Biochemist: How does an antibody grip a surface where lysines and acidic side chains lie among small hydrophobic patches? That is the problem posed by this Lrp/AsnC family transcriptional regulator from a Chloroflexota bacterium.

The target is: MCWLEGVGRGRKVHMRAYVLVGTQGDARQVVQKIRALKGVKEADAVWGPSDVIALVEVDSWQELSDLVAGHMRAIAGVTSTDTRIVL

The starting Fv is: VH: QVQLLESGAELARPGASVKLSCKASGYVSPFGQTQWVRQRPGQGLEWIGAIDMSTGKTRYSQKFKGKATLTADTSSSTASMQLSSLASEDSAVYYCARDSISYEYWGQGTSVTVSS VL: DIQMTQSPSSLSASLGGKVTITCKANQDIDNFLAWYQHKPGKGPRLLIYYASSLGSGISSRFSGSGSGRDYSFSISNLEPEDAATYYCLQFLKPPYTFGGGTKLEIK

Here is the predicted structure of the unmutated complex.
């Protein structure tokens, strides 16, 4: 997923999102690490097509990209992310 | 540049309570947290707990449950910590920090002295 | 609780030199580690987060590395303003815990 660079640059935008996270291995260890990331408000291991659901709150598109693409995807055991912005 | 302004030094008797405050001097995101840390004389830094500024949700170190109570007022961008049943071991400098993904600001510290 | 063993407890170094400080956790913390500078009368200052990422506005003279349980922090090209106490912090699992600190003197 490619974030639009420059959109809202320097502009504060309240955003909440659910991030649907695919994992390999023990989802409970991945959940612990996701919960430790700044910007993550809740995260739970779940049954279903996604292994973890996280609720995130951020102030900008850049923060969302840093959190999901930069930090969340770098956690060992994370195989995919699917970000759903709350309206 | 945002500064966190902590309340002034406190002198208290054993058994009393004090309320420390931490206010941002400028704009900070409503989605951040306020962390509280202390340093006892001659010792290192120690985490007390945190409060989510938008939801009011708190987390405490087990050591400080019952000792510290964290609250937040998002309209004034002020976080507070009440320390109850004070004892001499509660004498310390107490720091607040406001943080999110893109920033971390710290207060200057508030000295609390408990003496009989 | 996760314990952080920081070493050395103090050190002295010359201007322009380089120092390295280490922290060891008693269990894997998978890069959920930060490094702070603390000077008397001021609040702590974030230097490094997630083991190796520079904080905003922090000089690249500061660096961090490591993984698992073993982490290092370095300051290159030492300046007089680097005299301070430095702390690591694990923030994977509450209670978040600091290392014991390293007092750096510049001679």
């Amino acid at each position: 997923m490619c974030w639009l660079e420059g959109v809202g640059r320097g502009r504060k935008v309240h955003m909440r999102a659910y991030v649907l996270v695919g994992t390999q291995g023990d989802a409970r260890q991945v959940v612990q690490k996701i919960r430790a990331l700044k910007g993550v408000k809740e995260a739970d291991a779940v049954w279903g097509p996604s292994d973890v659901i996280a609720l995130v709150e951020v102030d900008s598109w850049q923060e969302l990209s840093d959190l999901v693409a930069g930090h969340m995807r770098a956690i060992a055991g994370v195989t995919s992310t699917d970000t759903r912005i709350v309206l | 540049q945002v500064q966190l302004l902590e309340s002034g030094a406190e002198l208290a008797r054993p058994g009393a309570s004090v309320k420390l405050s931490c206010k941002a001097s400028g704009y900070v995101s409503p989605f951040g947290q306020t962390q509280w840390v202390r340093q006892r004389p001659g010792q290192g830094l120690e985490w007390i707990g945190a409060i989510d500024m938008s939801t009011g949700k708190t987390r405490y170190s087990q050591k400080f449950k019952g000792k510290a109570t964290l609250t937040a007022d998002t309209s004034s961008s002020t976080a507070s910590m009440q320390l109850s049943s004070l004892a001499s071991e509660d004498s310390a400098v107490y720091y607040c920090a406001r943080d999110s993904i893109s920033y971390e600001y710290w207060g200057q510290g508030t000295s609390v002295t408990v003496s009989s | 609780d996760i314990q952080m063993t920081q070493s050395p407890s103090s050190l002295s170094a010359s201007l322009g030199g380089k120092v390295t400080i280490t922290c060891k956790a008693n269990q894997d913390i998978d890069n959920f580690l930060a490094w702070y500078q603390h000077k008397p009368g001021k609040g702590p200052r974030l230097l490094i987060y997630y083991a190796s990422s520079l904080g905003s506005g922090i000089s690249s003279r500061f660096s961090g590395s490591g993984s698992g349980r073993d982490y290092s922090f370095s300051i290159s090209n030492l300046e007089p303003e680097d005299a301070a106490t430095y702390y690591c912090l694990q923030f994977l699992k509450p209670p978040y815990t600091f290392g014991g600190g390293t007092k750096l003197e510049i001679k």

Structural biologist: All structures and outcomes here are computed, with no laboratory measurement behind them. Numbering is sequential along each chain, not by an antibody scheme. Binder residues carry VH or VL; the others belong to the target.

Biochemist: With VH Ile101→Val/VL Lys93→Tyr, does the binder become more or less sticky?

Structural biologist: Stickier, by prediction, so this becomes the running best. In CDR-H3, VH Ile101 touches Lys38, Gly39, Val58, Glu63 and Leu67; the smaller valine keeps only the last two. VL Lys93 grazes Gln32, while its replacement finds no lasting partner. Elsewhere, VH Ser54 gains a hydrogen bond to Lys41, and VL Tyr49 now meets Lys38 and bonds to its backbone. Valine may let these neighbours settle, but neither mutation is tested alone.

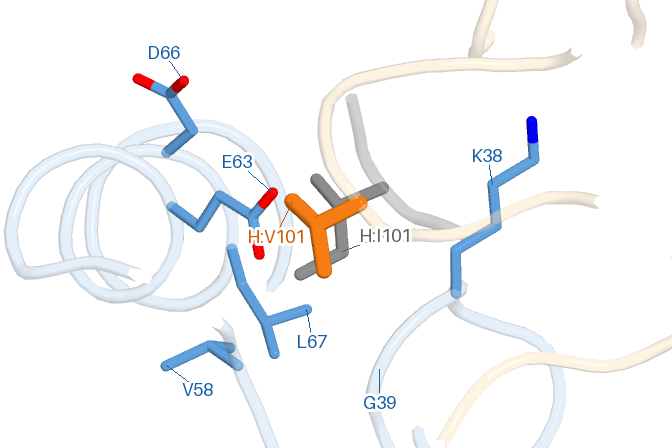
VH Ile101→Val near Lys38, Glu63 and Leu67, with the old side chain gray, the new orange and target residues blue. Only one of the repeated predictions is pictured each time, with dashes for its possible hydrogen bonds; the description keeps to bonds found in a majority of the models.

Biochemist: After VL Tyr50→Asp/VL Phe91→Asn, does binding go up or down?

Structural biologist: Predicted binding goes far down. VL Tyr50 lies against Leu37, His71 and Ala74, and VL Phe91 brushes Ala36. Small polar replacements may cover this patch poorly, though the variant cannot be placed reliably enough to tell.

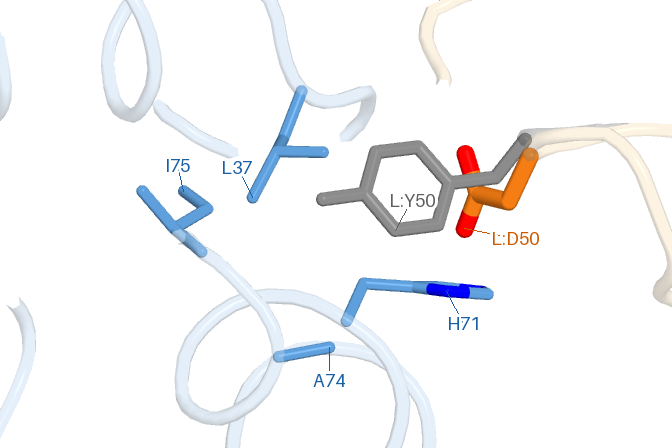
VL Tyr50→Asp on the earlier pose, beside Leu37, His71 and Ala74.

Biochemist: Does VH Pro30→Lys/VH Val101→Ile make a weaker or stronger binder?

Structural biologist: A weaker one, as modelled. VH Pro30 rests on His14, whereas lysine holds nothing steadily, and VH Tyr27 also loses His14. Isoleucine recovers its broader contacts, so touching more residues locally does not guarantee a better design.

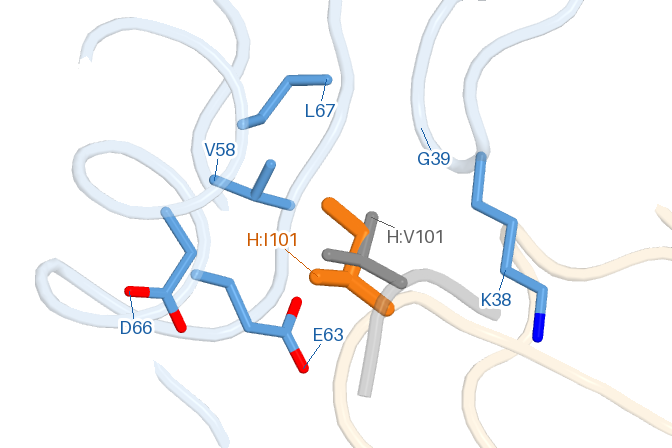
VH Val101→Ile among Lys38, Val58, Glu63 and Leu67.

Biochemist: Would you tag VH Pro30→Leu/VL Phe32→Trp as better, worse or a tie?

Structural biologist: Far worse, with no dependable predicted complex. VL Phe32 fits against Lys33, Ala36, Leu37 and Ile75, where an indole may be too bulky. Losing proline could also loosen CDR-H1 beside His14.

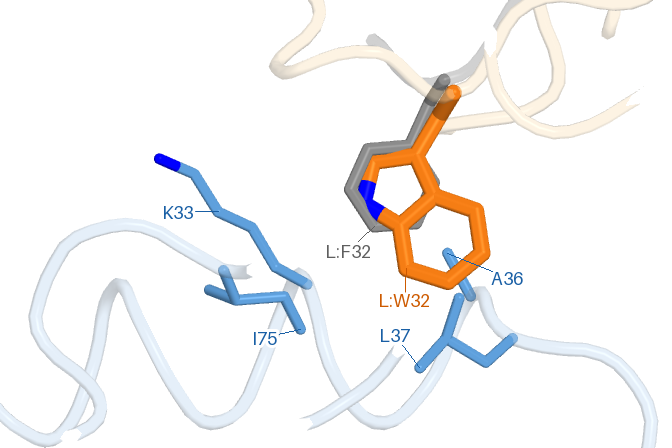
VL Phe32→Trp on the earlier pose, against Lys33, Ala36, Leu37 and Ile75.

Biochemist: Does VL Tyr50→Arg hurt or help?

Structural biologist: It helps predicted binding and joins the running best. This CDR-L2 residue gives up Leu37 and Ala74, stays against His71 and adds a hydrogen bond to that histidine's backbone. Arginine's long, flexible arm ends in donors suited to a carbonyl, which plausibly explains the gain.

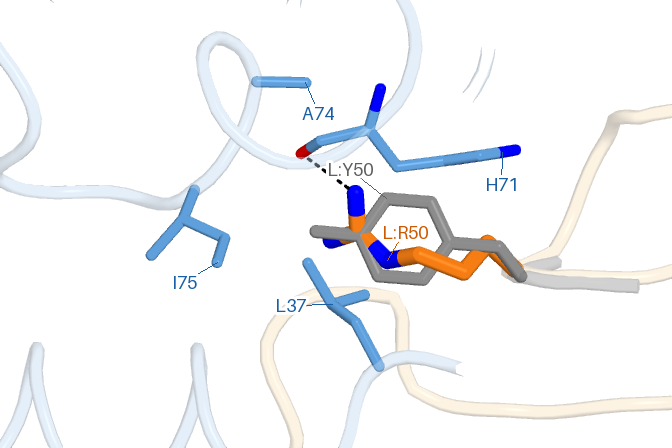
VL Tyr50→Arg with Leu37, His71 and Ala74.

Biochemist: With VH Asp99→Thr, do we lose or gain affinity?

Structural biologist: Predicted affinity falls sharply, and the binder's placement becomes uncertain. VH Asp99 in CDR-H3 sits against Lys38, its salt-bridge partner in the starting design. Neutral, branched threonine probably sacrifices a useful charge attraction.

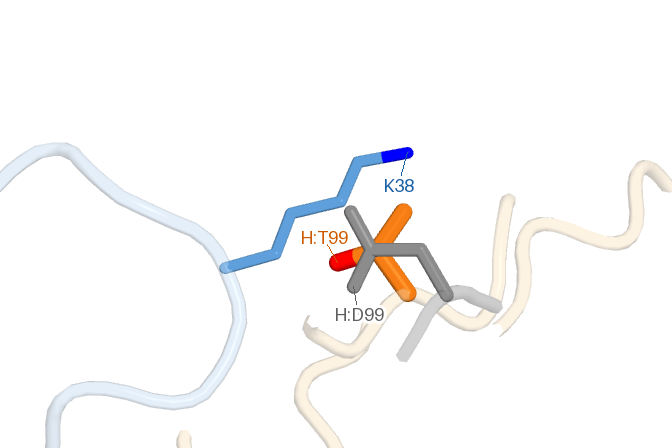
VH Asp99→Thr on the earlier pose, next to Lys38.

Biochemist: Is the VH Asp52→Glu/VH Ser102→Thr variant more or less sticky?

Structural biologist: Less sticky, by prediction. The longer acid preserves the salt bridge to Lys41, and VH Tyr27 gains a hydrogen bond to His14. However, VH Ser102 hydrogen-bonds to Glu63, while threonine leans on Asp66 instead. That lost bond may be the cost, although this round cannot separate the mutations.

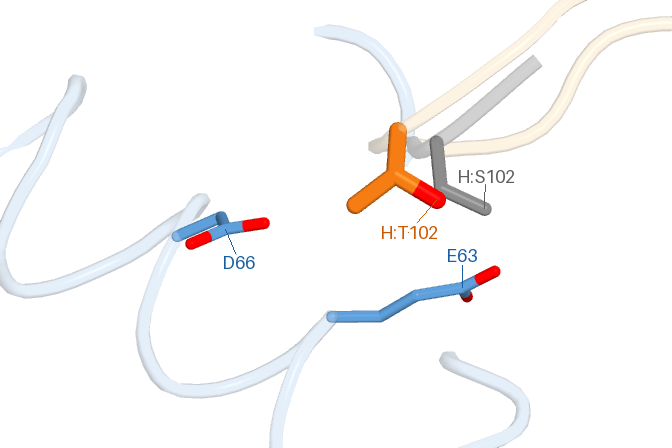
VH Ser102→Thr with Glu63 and Asp66.

Biochemist: Which way does binding go after VH Pro30→Arg/VH Asp99→Asn?

Structural biologist: Steeply down in the prediction, leaving no trustworthy arrangement. VH Pro30 only skims Asp59 but may shape its loop. Asparagine keeps the size of VH Asp99 while removing the charge beside Lys38. Either mutation could be responsible.

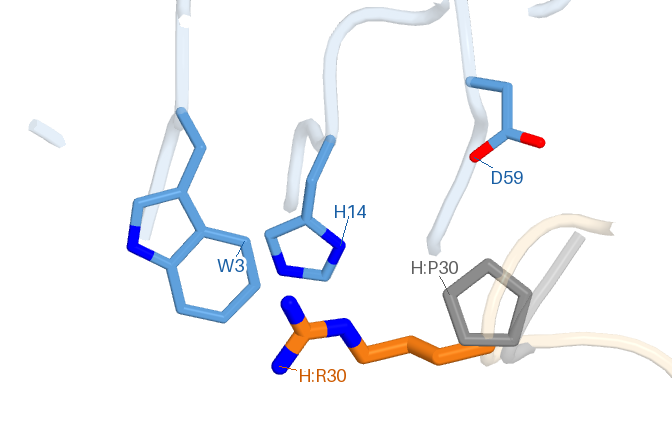
VH Pro30→Arg on the earlier pose, near Trp3, His14 and Asp59.

Biochemist: Does VL Asp30→Ser weaken or strengthen the binder?

Structural biologist: It is predicted to weaken it greatly, and no clear binding mode emerges. VL Asp30 in CDR-L1 forms a salt bridge with Lys33 and a hydrogen bond to the Ala76 backbone. Short, uncharged serine presumably cannot do both jobs.

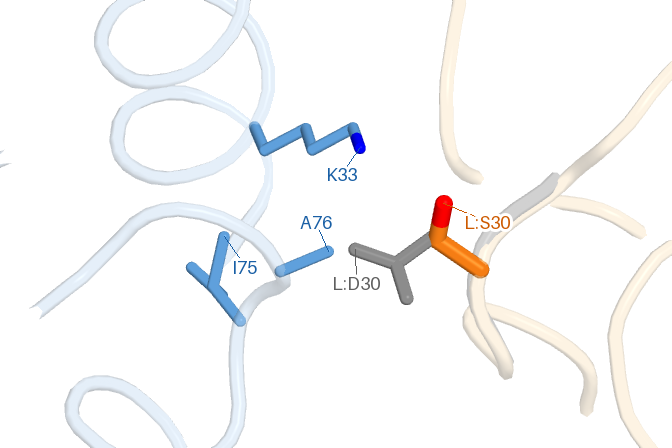
VL Asp30→Ser on the earlier pose, beside Lys33 and Ala76.

Biochemist: Better, worse or a tie for VH Val101→Ile/VL Arg50→Tyr?

Structural biologist: Far worse, as computed. Isoleucine again reaches Lys38, Gly39 and Val58. Tyrosine touches His71 without arginine's backbone hydrogen bond, and VL Asp30 loses its bond to Ala76. The extra packing apparently cannot make up for those polar links.

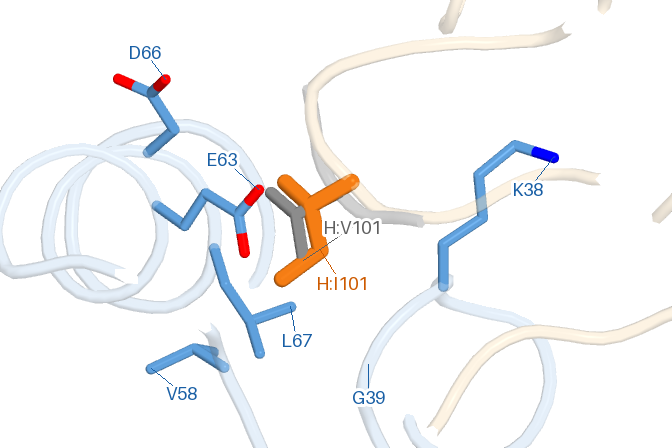
VH Val101→Ile with Lys38, Gly39, Val58, Glu63 and Leu67.

Biochemist: Does VH Ser54→Asn/VH Tyr103→Met help or hurt?

Structural biologist: It hurts modelled binding. VH Ser54 hydrogen-bonds to Lys41 and VH Tyr103 just reaches Lys38; neither replacement keeps a steady contact. VH Tyr27 also loses Lys12, and VH Phe31 loses His14 and its backbone bond to Lys41. New contacts from VH Val101 to Ala36 and VL Leu92 to Gln32 suggest a shift at the expense of CDR-H1.

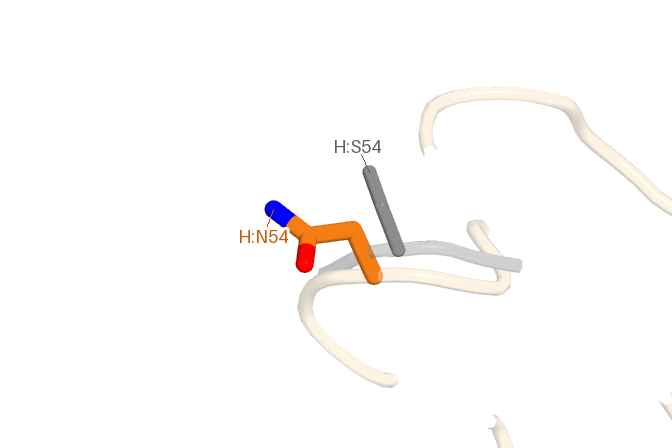
VH Ser54→Asn, with the old binder laid onto the new pose.

Biochemist: What happens to affinity with VL Tyr49→Ile/VL Arg50→Tyr/VL Phe91→Leu?

Structural biologist: Expected affinity drops a long way, and the new contacts are unresolved. Framework residue VL Tyr49 touches Lys38 and His71 and bonds to the Lys38 backbone, which an isoleucine side chain cannot do. The arginine bonding to His71 and the ring near Ala36 also go, so no single mutation takes the blame.

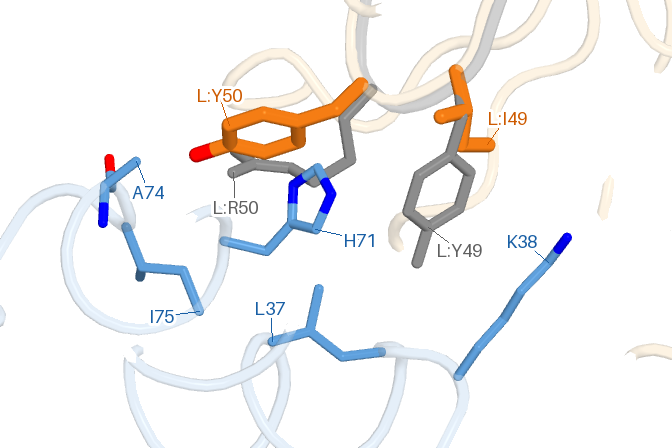
VL Tyr49→Ile/VL Arg50→Tyr on the earlier pose, near Lys38 and His71.

Biochemist: How does stickiness change with VH Phe31→His/VH Val101→His/VL Asp30→Tyr?

Structural biologist: The binder is predicted to be much less sticky, with no convincing fit. VH Phe31 lies on His14, Glu57 and Val58, and VH Val101 on Glu63 and Leu67; histidine makes both positions more polar. Tyrosine removes the acid facing Lys33, a likely contributor given the serine result.

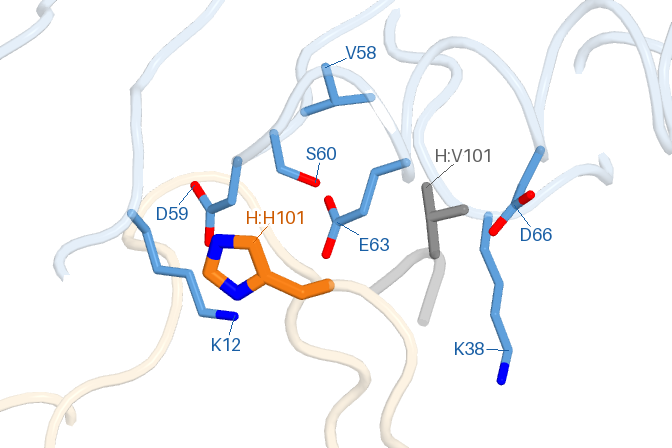
VH Val101→His on the earlier pose, near Lys38, Val58 and Glu63.

Biochemist: After VL Asp30→Pro, does binding rise or fall?

Structural biologist: Computed binding falls heavily, and the complex is poorly defined. Proline's side chain can neither pair with Lys33 nor hydrogen-bond to Ala76, and it may distort the loop. Every replacement tried here lacks the carboxylate, the simplest shared explanation.

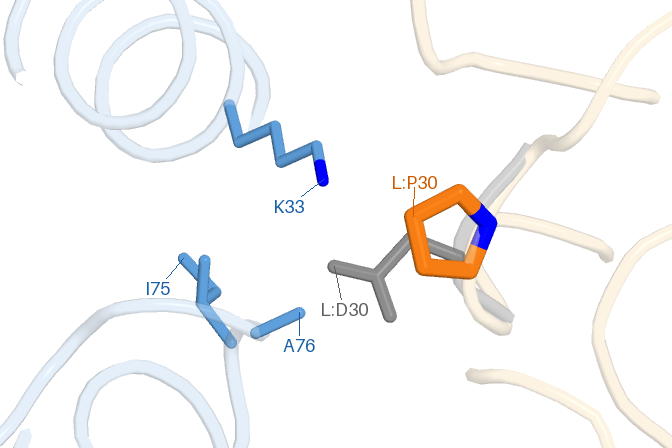
VL Asp30→Pro on the earlier pose, with Lys33, Ile75 and Ala76.

Biochemist: Does VH Phe31→Asn/VL Leu92→Val/VL Tyr96→Glu make a weaker or stronger binder?

Structural biologist: A stronger one, by prediction, and all three mutations are kept. VH Asn31 gives up Val58, retains His14, Glu57 and the backbone bond to Lys41, and adds a hydrogen bond to the Glu57 backbone. An amide may suit that strand better than a ring. VL Val92 touches Lys33 as leucine does, and VL position 96 has no stable target contact before or after. VL Asp30 also gains packing against Ala76. The credit belongs to the set.

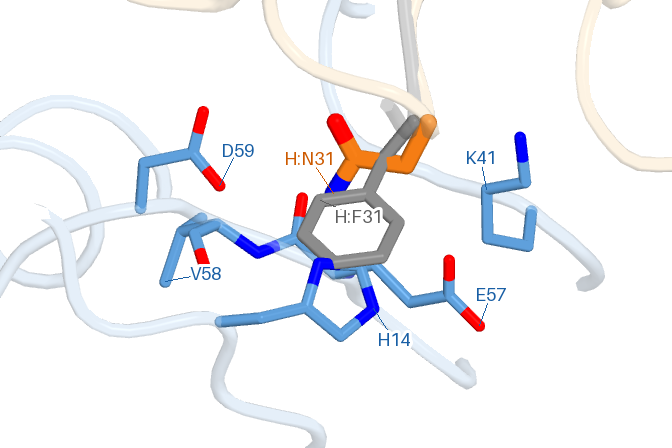
VH Phe31→Asn with His14, Lys41, Glu57 and Val58.

Biochemist: Which design comes out best overall?

Structural biologist: That one, predicted to be far better than the start. It carries VH Phe31→Asn/VH Ile101→Val/VL Tyr50→Arg/VL Leu92→Val/VL Lys93→Tyr/VL Tyr96→Glu.

Its sequence is: VH: QVQLLESGAELARPGASVKLSCKASGYVSPNGQTQWVRQRPGQGLEWIGAIDMSTGKTRYSQKFKGKATLTADTSSSTASMQLSSLASEDSAVYYCARDSVSYEYWGQGTSVTVSS VL: DIQMTQSPSSLSASLGGKVTITCKANQDIDNFLAWYQHKPGKGPRLLIYRASSLGSGISSRFSGSGSGRDYSFSISNLEPEDAATYYCLQFVYPPETFGGGTKLEIK

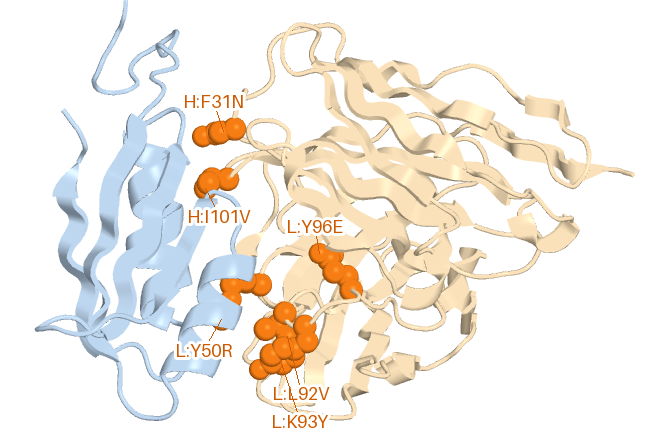
The final complex, target pale blue and binder pale orange, with side chains that differ from the start as orange spheres.

Biochemist: What does this target want from a binder?

Structural biologist: The predictions favor acids facing its lysines: VL Asp30 at Lys33, VH Asp99 and VH Glu104 at Lys38, and VH Asp52 at Lys41. Single mutations support the first two. They also favor side chains able to bond to target backbone: VL Tyr49 at Lys38, VH Asn31 at Glu57 and VL Arg50 at His71. Only arginine's benefit is isolated, and the final model shows its packing without that bond.

On the weaker evidence of combined mutations, they favor small hydroxyls at VH Ser54 and VH Ser102, compact VH Val101 against Leu67, and VL Phe32 on the patch around Leu37. They argue against enlarging those residues or replacing VH Pro30, and most clearly against removing the charge from VL Asp30 or VH Asp99.